# Mutating a minibinder against a CBS domain protein

The target is a CBS domain-containing protein from Hyphomicrobiales.

Target sequence: MTVASILGRKKNASLISCKPSDSIETIARRLAEHRIGAIFIIDVKDNLVGIVSERDIVRNMASDGAAALTNTASDIMTEDVVTCLPSDTVTMLMGLMTENRVRHIPVVVDGHIEGVVSIGDVVKARIAAAEREAAEMMQYISSGG

Starting minibinder: SKYFEGQAQLSKKDQKLLDKLAEAEKSDGEKEDKLDQEMIDLFGEINVLLAENKKNKKIFIKEFDELVNQ

Predicted starting complex, target first:
């Protein structure tokens, strides 16, 4: 089972993001509005270029004071974002989530974000796969092998 | 059979993890984009059971095939 199969189930998943040019104020407003602790930074070409967290904002304000309010996402973002590929296995994805202690991982192909996979998506996909395996096993037993 | 017991254990742990995620979303929304230690431990338990039950599935199929061909 692959990341691509999980993405295929999620049609229409709108991605909450900010632009590299967005101010810290804009980023903070979006985080609060959507009740999320981090937001992906995506440029006009749909390239994933970074991530900004509430912690990043707090650190920047502690460092720069009032001047921090003029900083942009590109000024404060973490560029080394943990990502996965559509061809990655769910087992590899689960390893990435636990190693990095994250609930969401962006799926990126040639720099372009194709979607985001959550730990909830993984669990739901595992449950669906287990139901299919149970049905296949019952059919196998009923047919005598 | 160990295979069906393993599948039942996996189902319970998957549901428990899903329930914990739903509780976290209800109380904090998505503010906490960090896995807590309970969720990490559950993932580890699930991975161990998955590996074990993959072997149990092969054994079950082999034993079933032998029984049917007697």
């Amino acid at each position: 089972m692959t990341v691509a199969s999980i993405l295929g189930r999620k049609k229409n998943a709108s991605l909450i993001s900010c632009k590299p040019s967005d101010s810290i104020e804009t980023i903070a407003r979006r985080l609060a509005e959507h009740r999320i602790g981090a937001i992906f930074i995506i440029d006009v070409k749909d390239n994933l270029v970074g991530i900004v967290s509430e912690r990043d904002i707090v650190r920047n304000m502690a460092s720069d004071g009032a001047a921090a309010l003029t900083n942009t996402a590109s000024d404060i973002m973490t560029e080394d974002v943990v990502t996965c590929l559509p061809s990655d296995t769910v087992t590899m994805l689960m390893g990435l989530m636990t190693e990095n202690r994250v609930r969401h991982i962006p799926v990126v192909v040639d720099g372009h974000i194709e979607g985001v996979v959550s730990i909830g998506d993984v669990v739901k996909a595992r449950i669906a796969a287990a139901e299919r395996e149970a049905a296949e096993m019952m059919q196998y037993i009923s047919s005598g092998g | 059979s160990k295979y069906f017991e393993g599948q039942a254990q996996l189902s319970k742990k998957d549901q428990k993890l899903l329930d914990k995620l739903a509780e976290a979303e209800k109380s904090d929304g998505e503010k906490e984009d960090k896995l807590d230690q309970e969720m990490i431990d559950l993932f580890g338990e699930i991975n161990v059971l998955l590996a074990e039950n993959k072997k149990n599935k092969k054994i079950f199929i082999k034993e079933f095939d032998e029984l049917v061909n007697q």

All structures and binding effects described here come from computation, not from experiment.

## The binder's second helix

Binder F43, in helix 2, rests against M94, M97, T98 and I119 of the target. What happens when F43→P replaces its aromatic ring with proline?

Prediction: The variant scores above the starting design and becomes the parent, the design that the next mutation is made in and compared with. P43 keeps only M94 and I119, but the backbone at binder I40 and G44 now hydrogen-bonds to target T98, and binder D36 forms a salt bridge with target R103. Proline usually strains a helix, so the gain may come from these neighbors settling differently.

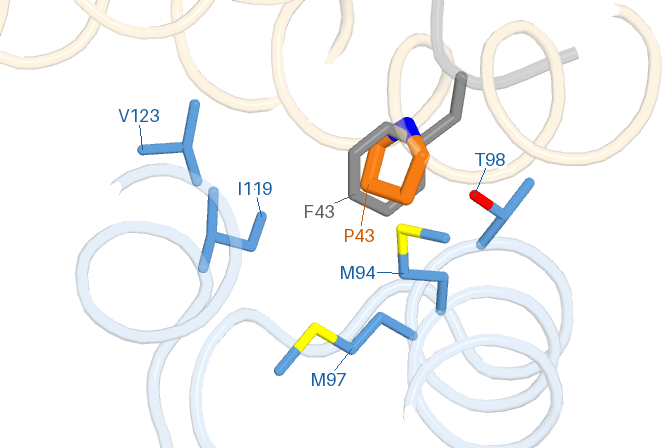
F43→P beside target M94, M97, T98, I119 and V123, with the old side chain in gray, the new one in orange and target residues in blue. Dashes in these pictures mark polar contacts in a single prediction; a bond that most other predictions lack is treated as absent in the text.

Farther along helix 2, I61 packs against target Y140. How does the larger, aromatic side chain of I61→F fare there?

Prediction: It scores far below the parent, and no reliable bound structure emerges. The ring may be too bulky for the space beside Y140, though there are no contacts to confirm this.

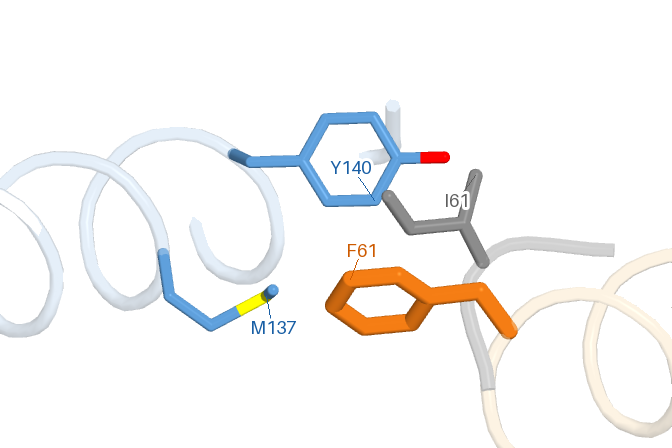
I61→F near target M137 and Y140, with the variant superimposed on the parent's pose.

One turn later, binder F64 lies against target Y140, I141 and G144. What does the added hydroxyl of F64→Y do?

Prediction: Predicted affinity increases, and this variant becomes the parent. Y64 keeps the same packing and adds a hydrogen bond to the backbone of target I141. Near the end of a helix, backbone carbonyls often lack partners, which probably makes this a good place for a ring with a polar tip.

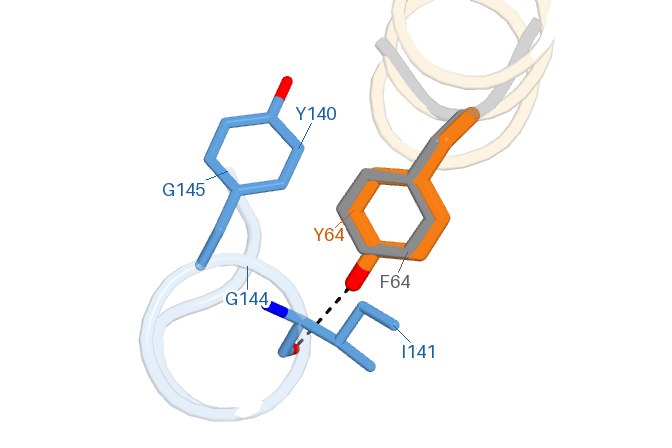
F64→Y with target Y140, I141, G144 and G145.

Nearby, binder F60 contacts target M137 and I141. How does F60→W, with its broader ring system, compare?

Prediction: It underperforms the parent in silico and is set aside. W60 touches the same residues, while binder Y64 loses target G144 and binder D36 no longer packs against target R103. The extra bulk finds no new partner and may nudge the helix out of place.

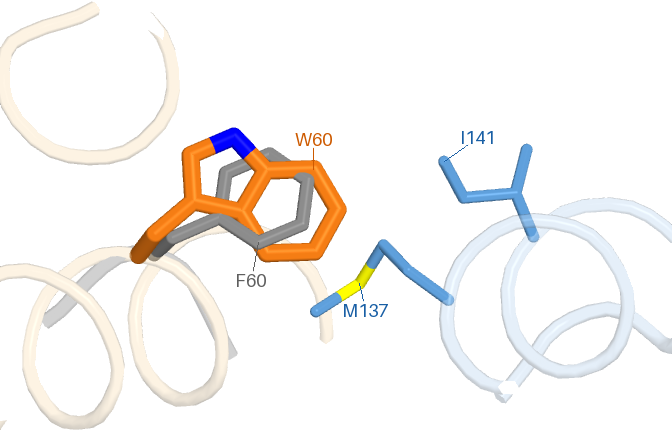
F60→W against target M137 and I141.

## Helix 1 and the patch around target M94

In the binder's first helix, Q7 only grazes target E133. What follows when Q7→R puts a positive charge beside that glutamate?

Prediction: The variant is predicted to bind much worse. R7 does form a salt bridge with E133, packs against it and target A134, and hydrogen-bonds to the backbone of target A130. Elsewhere, however, binder I40 loses target V102 and R103, and binder D36 loses its packing on R103. The local gain may come at the expense of the fit farther away.

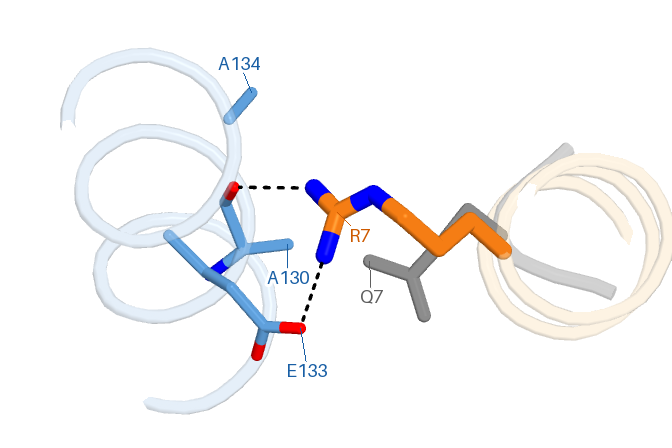
Q7→R with target A130, E133 and A134.

Back in helix 2, I46 packs against target M94 and R126. What is the effect of trimming it with I46→A?

Prediction: Predicted affinity decreases sharply, so I46 stays. Alanine hardly reaches either residue, and binder Y64 slips off target G144. Although alanine suits helices, this site seems to need a larger nonpolar side chain to meet the methionine and the arginine's hydrocarbon stem.

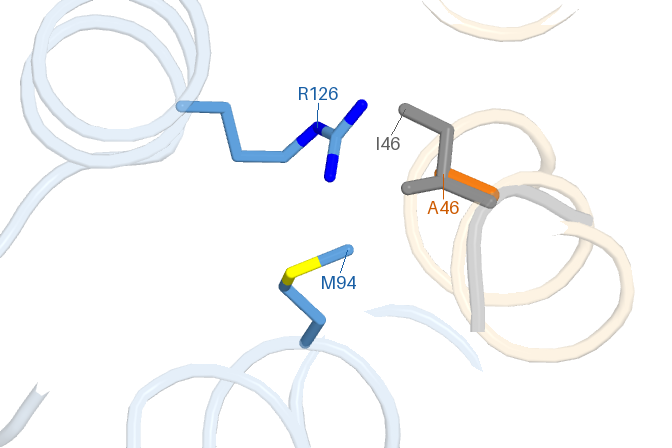
I46→A beside target M94 and R126.

The parent still carries P43, which touches target M94 and I119. What does P43→F, restoring the original residue, do now that Y64 is present?

Prediction: It outperforms the parent in silico and takes its place, keeping Y64. F43 contacts target M94, M97, I119, V122 and V123, and binder L21 gains target G120, V123 and K124. The ring now appears to sit deeper in the hydrophobic patch than it did at the start. Since the opposite swap also scored well, the preference seems to depend on the surrounding sequence and modelled pose, and the contacts do not fully explain the reversal.

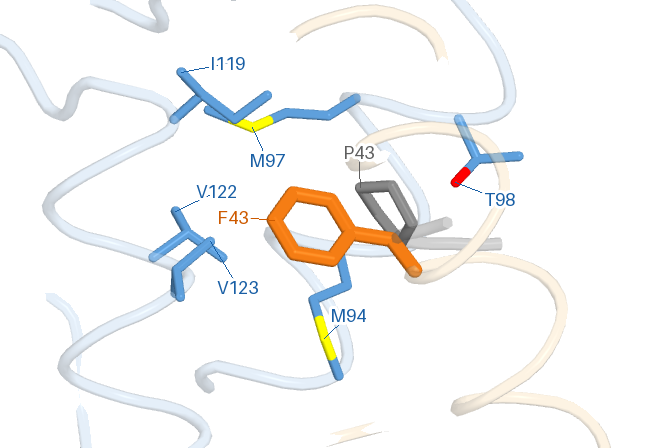
P43→F among target M94, M97, T98, I119, V122 and V123.

## The polar rim and the nonpolar center

Binder E32, early in helix 2, has no consistent contact with the target. Does reversing its charge with E32→K matter?

Prediction: The variant scores level with the parent, which is retained. K32 lies near the positively charged target R103 without an evident penalty, perhaps because a flexible, exposed side chain can turn toward water.

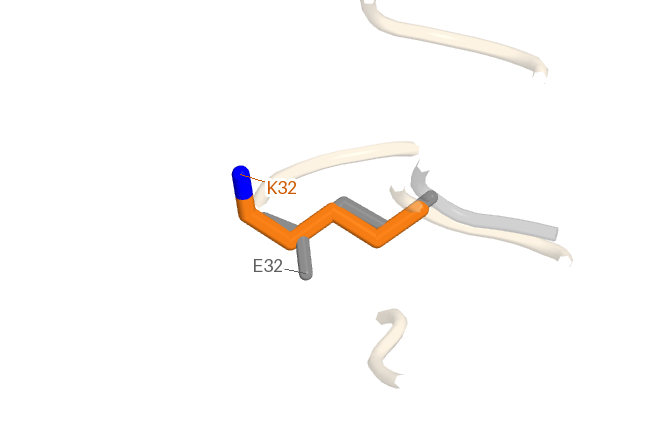
E32→K, with no target residue near enough to be shown.

In helix 1, D14 forms a salt bridge with target R126 and packs against target I127. How does D14→Y, exchanging charge for an aromatic surface, turn out?

Prediction: It scores far below the parent. Y14 packs against target V123, R126 and I127, but the salt bridge is gone. Binder L21 also loses target V123 and K124, and binder D28 loses its salt bridge with target R35. A small acid probably holds helix 1 in a position that the bulky ring cannot maintain.

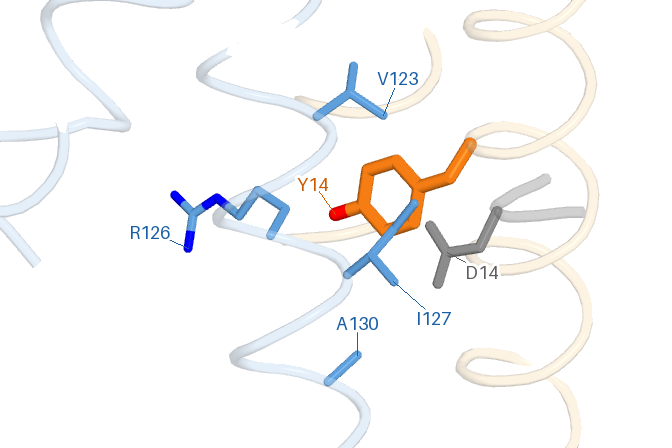
D14→Y with target V123, R126, I127 and A130.

Binder Q37, in helix 2, hydrogen-bonds to R101 in a target loop. What comes of placing a lysine there with Q37→K?

Prediction: Predicted affinity is essentially unchanged, and Q37 is kept. K37 makes only glancing contact with R101, which suggests that the hydrogen bond contributes little.

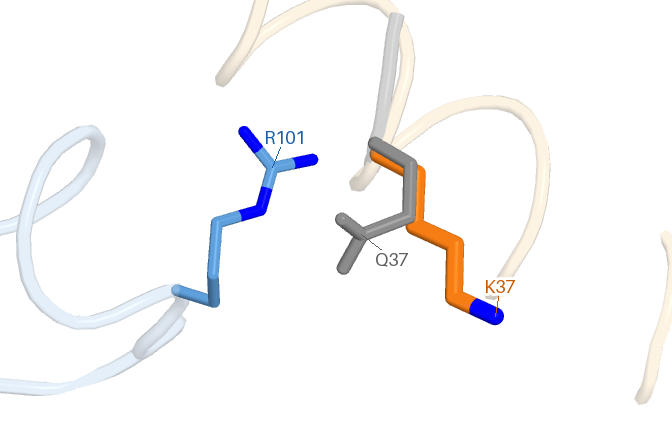
Q37→K next to target R101.

The parent's F43 sits among target M94, M97, I119, V122 and V123. How does the long, charged side chain of F43→K behave in this setting?

Prediction: The variant underperforms by a wide margin in silico. The binder shifts, K43 touches only target M94 and T98, and binder L21 leaves target G120, V123 and K124. Burying a charge without a partner is costly, which may be why lysine stays out of the patch.

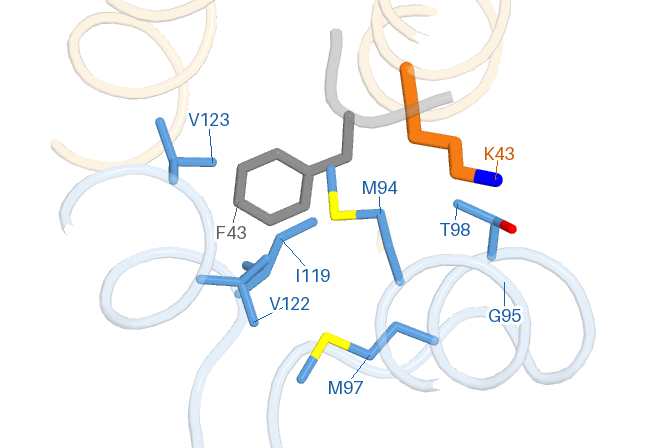
F43→K with target M94, G95, M97, T98, I119, V122 and V123.

## Side chains facing the target's helices and loops

Binder E25, in helix 1, just brushes target K124. What happens when E25→L makes this position hydrophobic?

Prediction: The variant is predicted to bind far worse, and its placement on the target is uncertain. The parent's faint contact does not explain so large a drop. The glutamate might help through longer-range attraction or by supporting the binder's own fold.

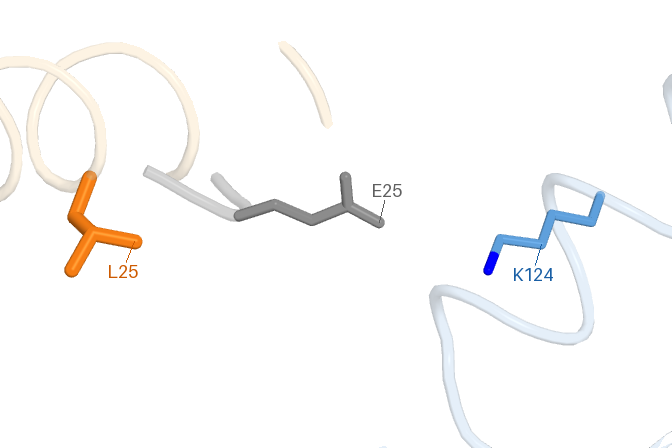
E25→L near target K124, with the variant overlaid on the parent's pose.

Binder Q37 still makes its hydrogen bond to target R101. How does Q37→D, a shorter side chain with a charge opposite to the arginine's, compare?

Prediction: Predicted affinity decreases greatly. D37 forms a salt bridge with R101, but the binder moves and its L21 loses target G120, V123 and K124. Lysine was tolerated with almost no contact, so losing glutamine is unlikely to be the cause. More plausibly, the short aspartate favors a pose that fits less well elsewhere.

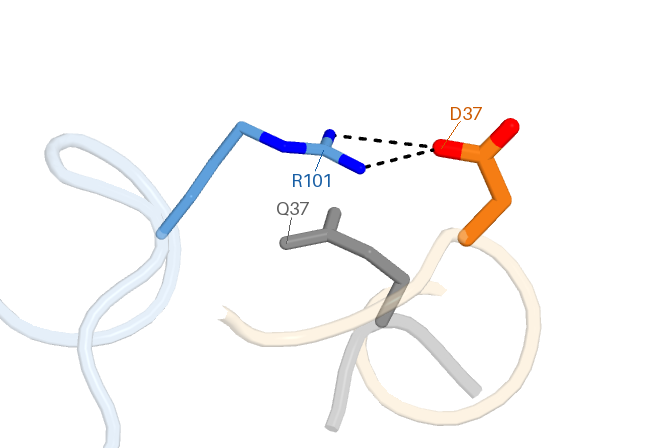
Q37→D beside target R101, with the parent binder superimposed on the new pose.

Binder F43 remains in contact with target M94, M97, I119, V122 and V123. What does F43→L, nonpolar but smaller, do there?

Prediction: It scores about the same as the parent, so F43 stays. L43 keeps M94, I119 and V122. Binder I40 loses its backbone hydrogen bond to target T98, while binder E25 gains a salt bridge with target K124. The patch apparently accepts a moderately sized hydrophobic residue with or without an aromatic ring.

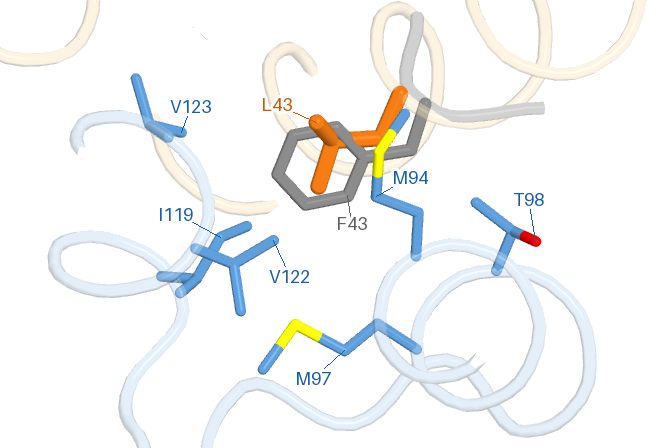
F43→L among target M94, M97, T98, I119, V122 and V123.

Near the start of helix 1, Y3 hydrogen-bonds to target E133 and packs against target M137. What is the result of Y3→R, which brings a positive charge to this pair?

Prediction: The variant scores far below the parent and yields no trustworthy pose. Arginine could in principle pair with E133, but it probably cannot replace a ring that rests on the methionine while presenting a hydroxyl to the glutamate.

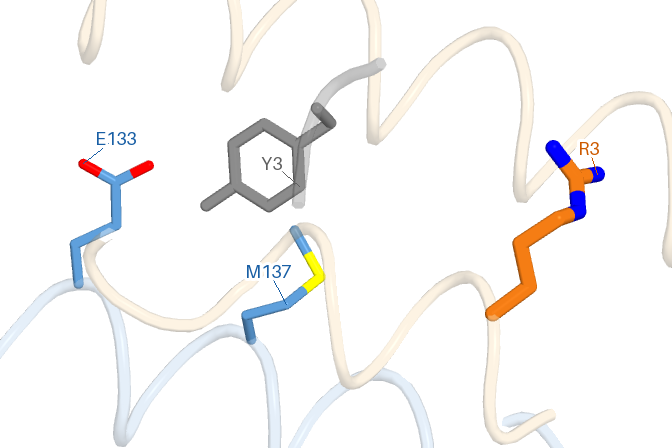
Y3→R near target E133 and M137, with the variant placed on the parent's pose.

What happens when F43→W enlarges the binder ring that lies against target M94, M97, I119, V122 and V123?

Prediction: It is predicted to bind much worse. W43 keeps M94 and V122 but trades the others for target M1, V90 and R126. The binder also loses its links from D28 to target R35, Q37 to target R101 and I40 to target T98. Tryptophan seems too large for the site that phenylalanine and leucine occupy.

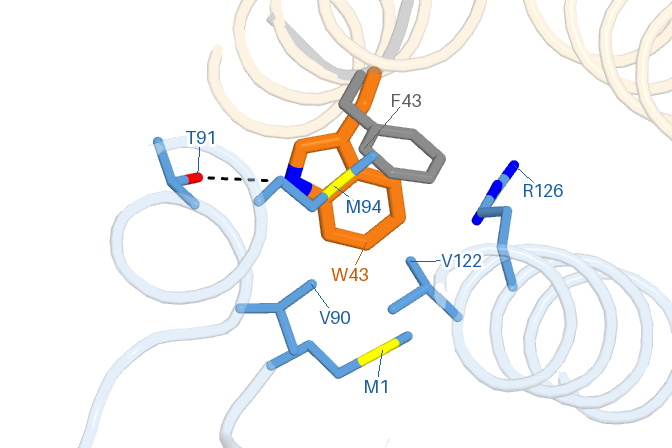
F43→W with target M1, V90, T91, M94, V122 and R126, with the parent binder overlaid on the new pose.

Binder I46 packs against target M94 and R126. How does I46→D fare, with an acid beside both the methionine and the arginine?

Prediction: Predicted affinity decreases steeply, and no dependable complex is modelled. Together with the alanine variant, this suggests that position 46 needs nonpolar bulk, which a possible charge pair with R126 does not replace.

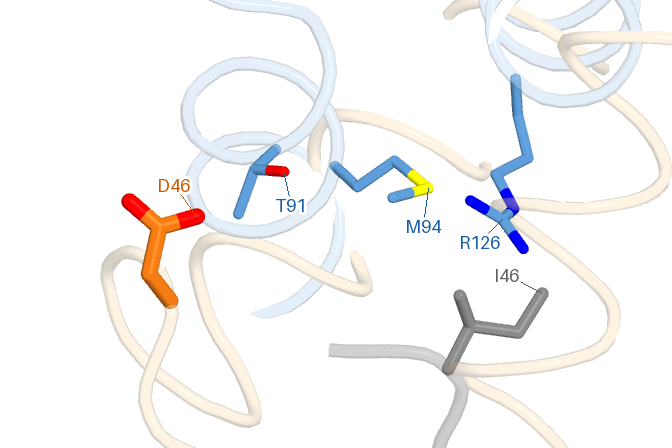
I46→D near target T91, M94 and R126, with the variant superimposed on the parent's pose.

## The complex as a whole

The best design overall is the one obtained with P43→F: SKYFEGQAQLSKKDQKLLDKLAEAEKSDGEKEDKLDQEMIDLFGEINVLLAENKKNKKIFIKEYDELVNQ

It scores far above the starting design, and its interface is modelled with confidence. Because position 43 returns to phenylalanine, F64→Y is the only net mutation. The modelled contacts also differ far from that site, so the new hydrogen bond may be only part of the explanation.

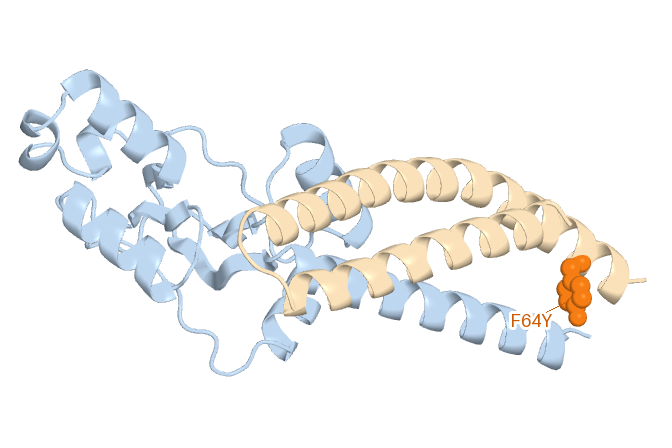
The final complex, with the target in pale blue, the binder in pale orange and the side chain that differs from the start as orange spheres.

The predictions favor a nonpolar center. Binder position 43 faces the patch around target M94, I119 and V122, where phenylalanine and leucine do about equally well, proline depends on context, and lysine and tryptophan do poorly. Beside it, position 46 favors isoleucine over a small or acidic residue. Binder L21, against target G120, V123 and K124, is never mutated, but loses contacts in several low-scoring variants.

Along the target helix running from E133 to G144, the predictions favor tyrosine at binder positions 3 and 64, where each combines packing with a hydrogen bond. They also favor keeping F60 and I61 over the larger rings tried.

At the polar rim, they favor aspartate at binder position 14, opposite target R126, and glutamate at 25. Positions 32 and 37 tolerate lysine. They weigh against adding a salt bridge at the cost of packing elsewhere: both Q7→R and Q37→D make their charge pair, and both are predicted to bind much worse.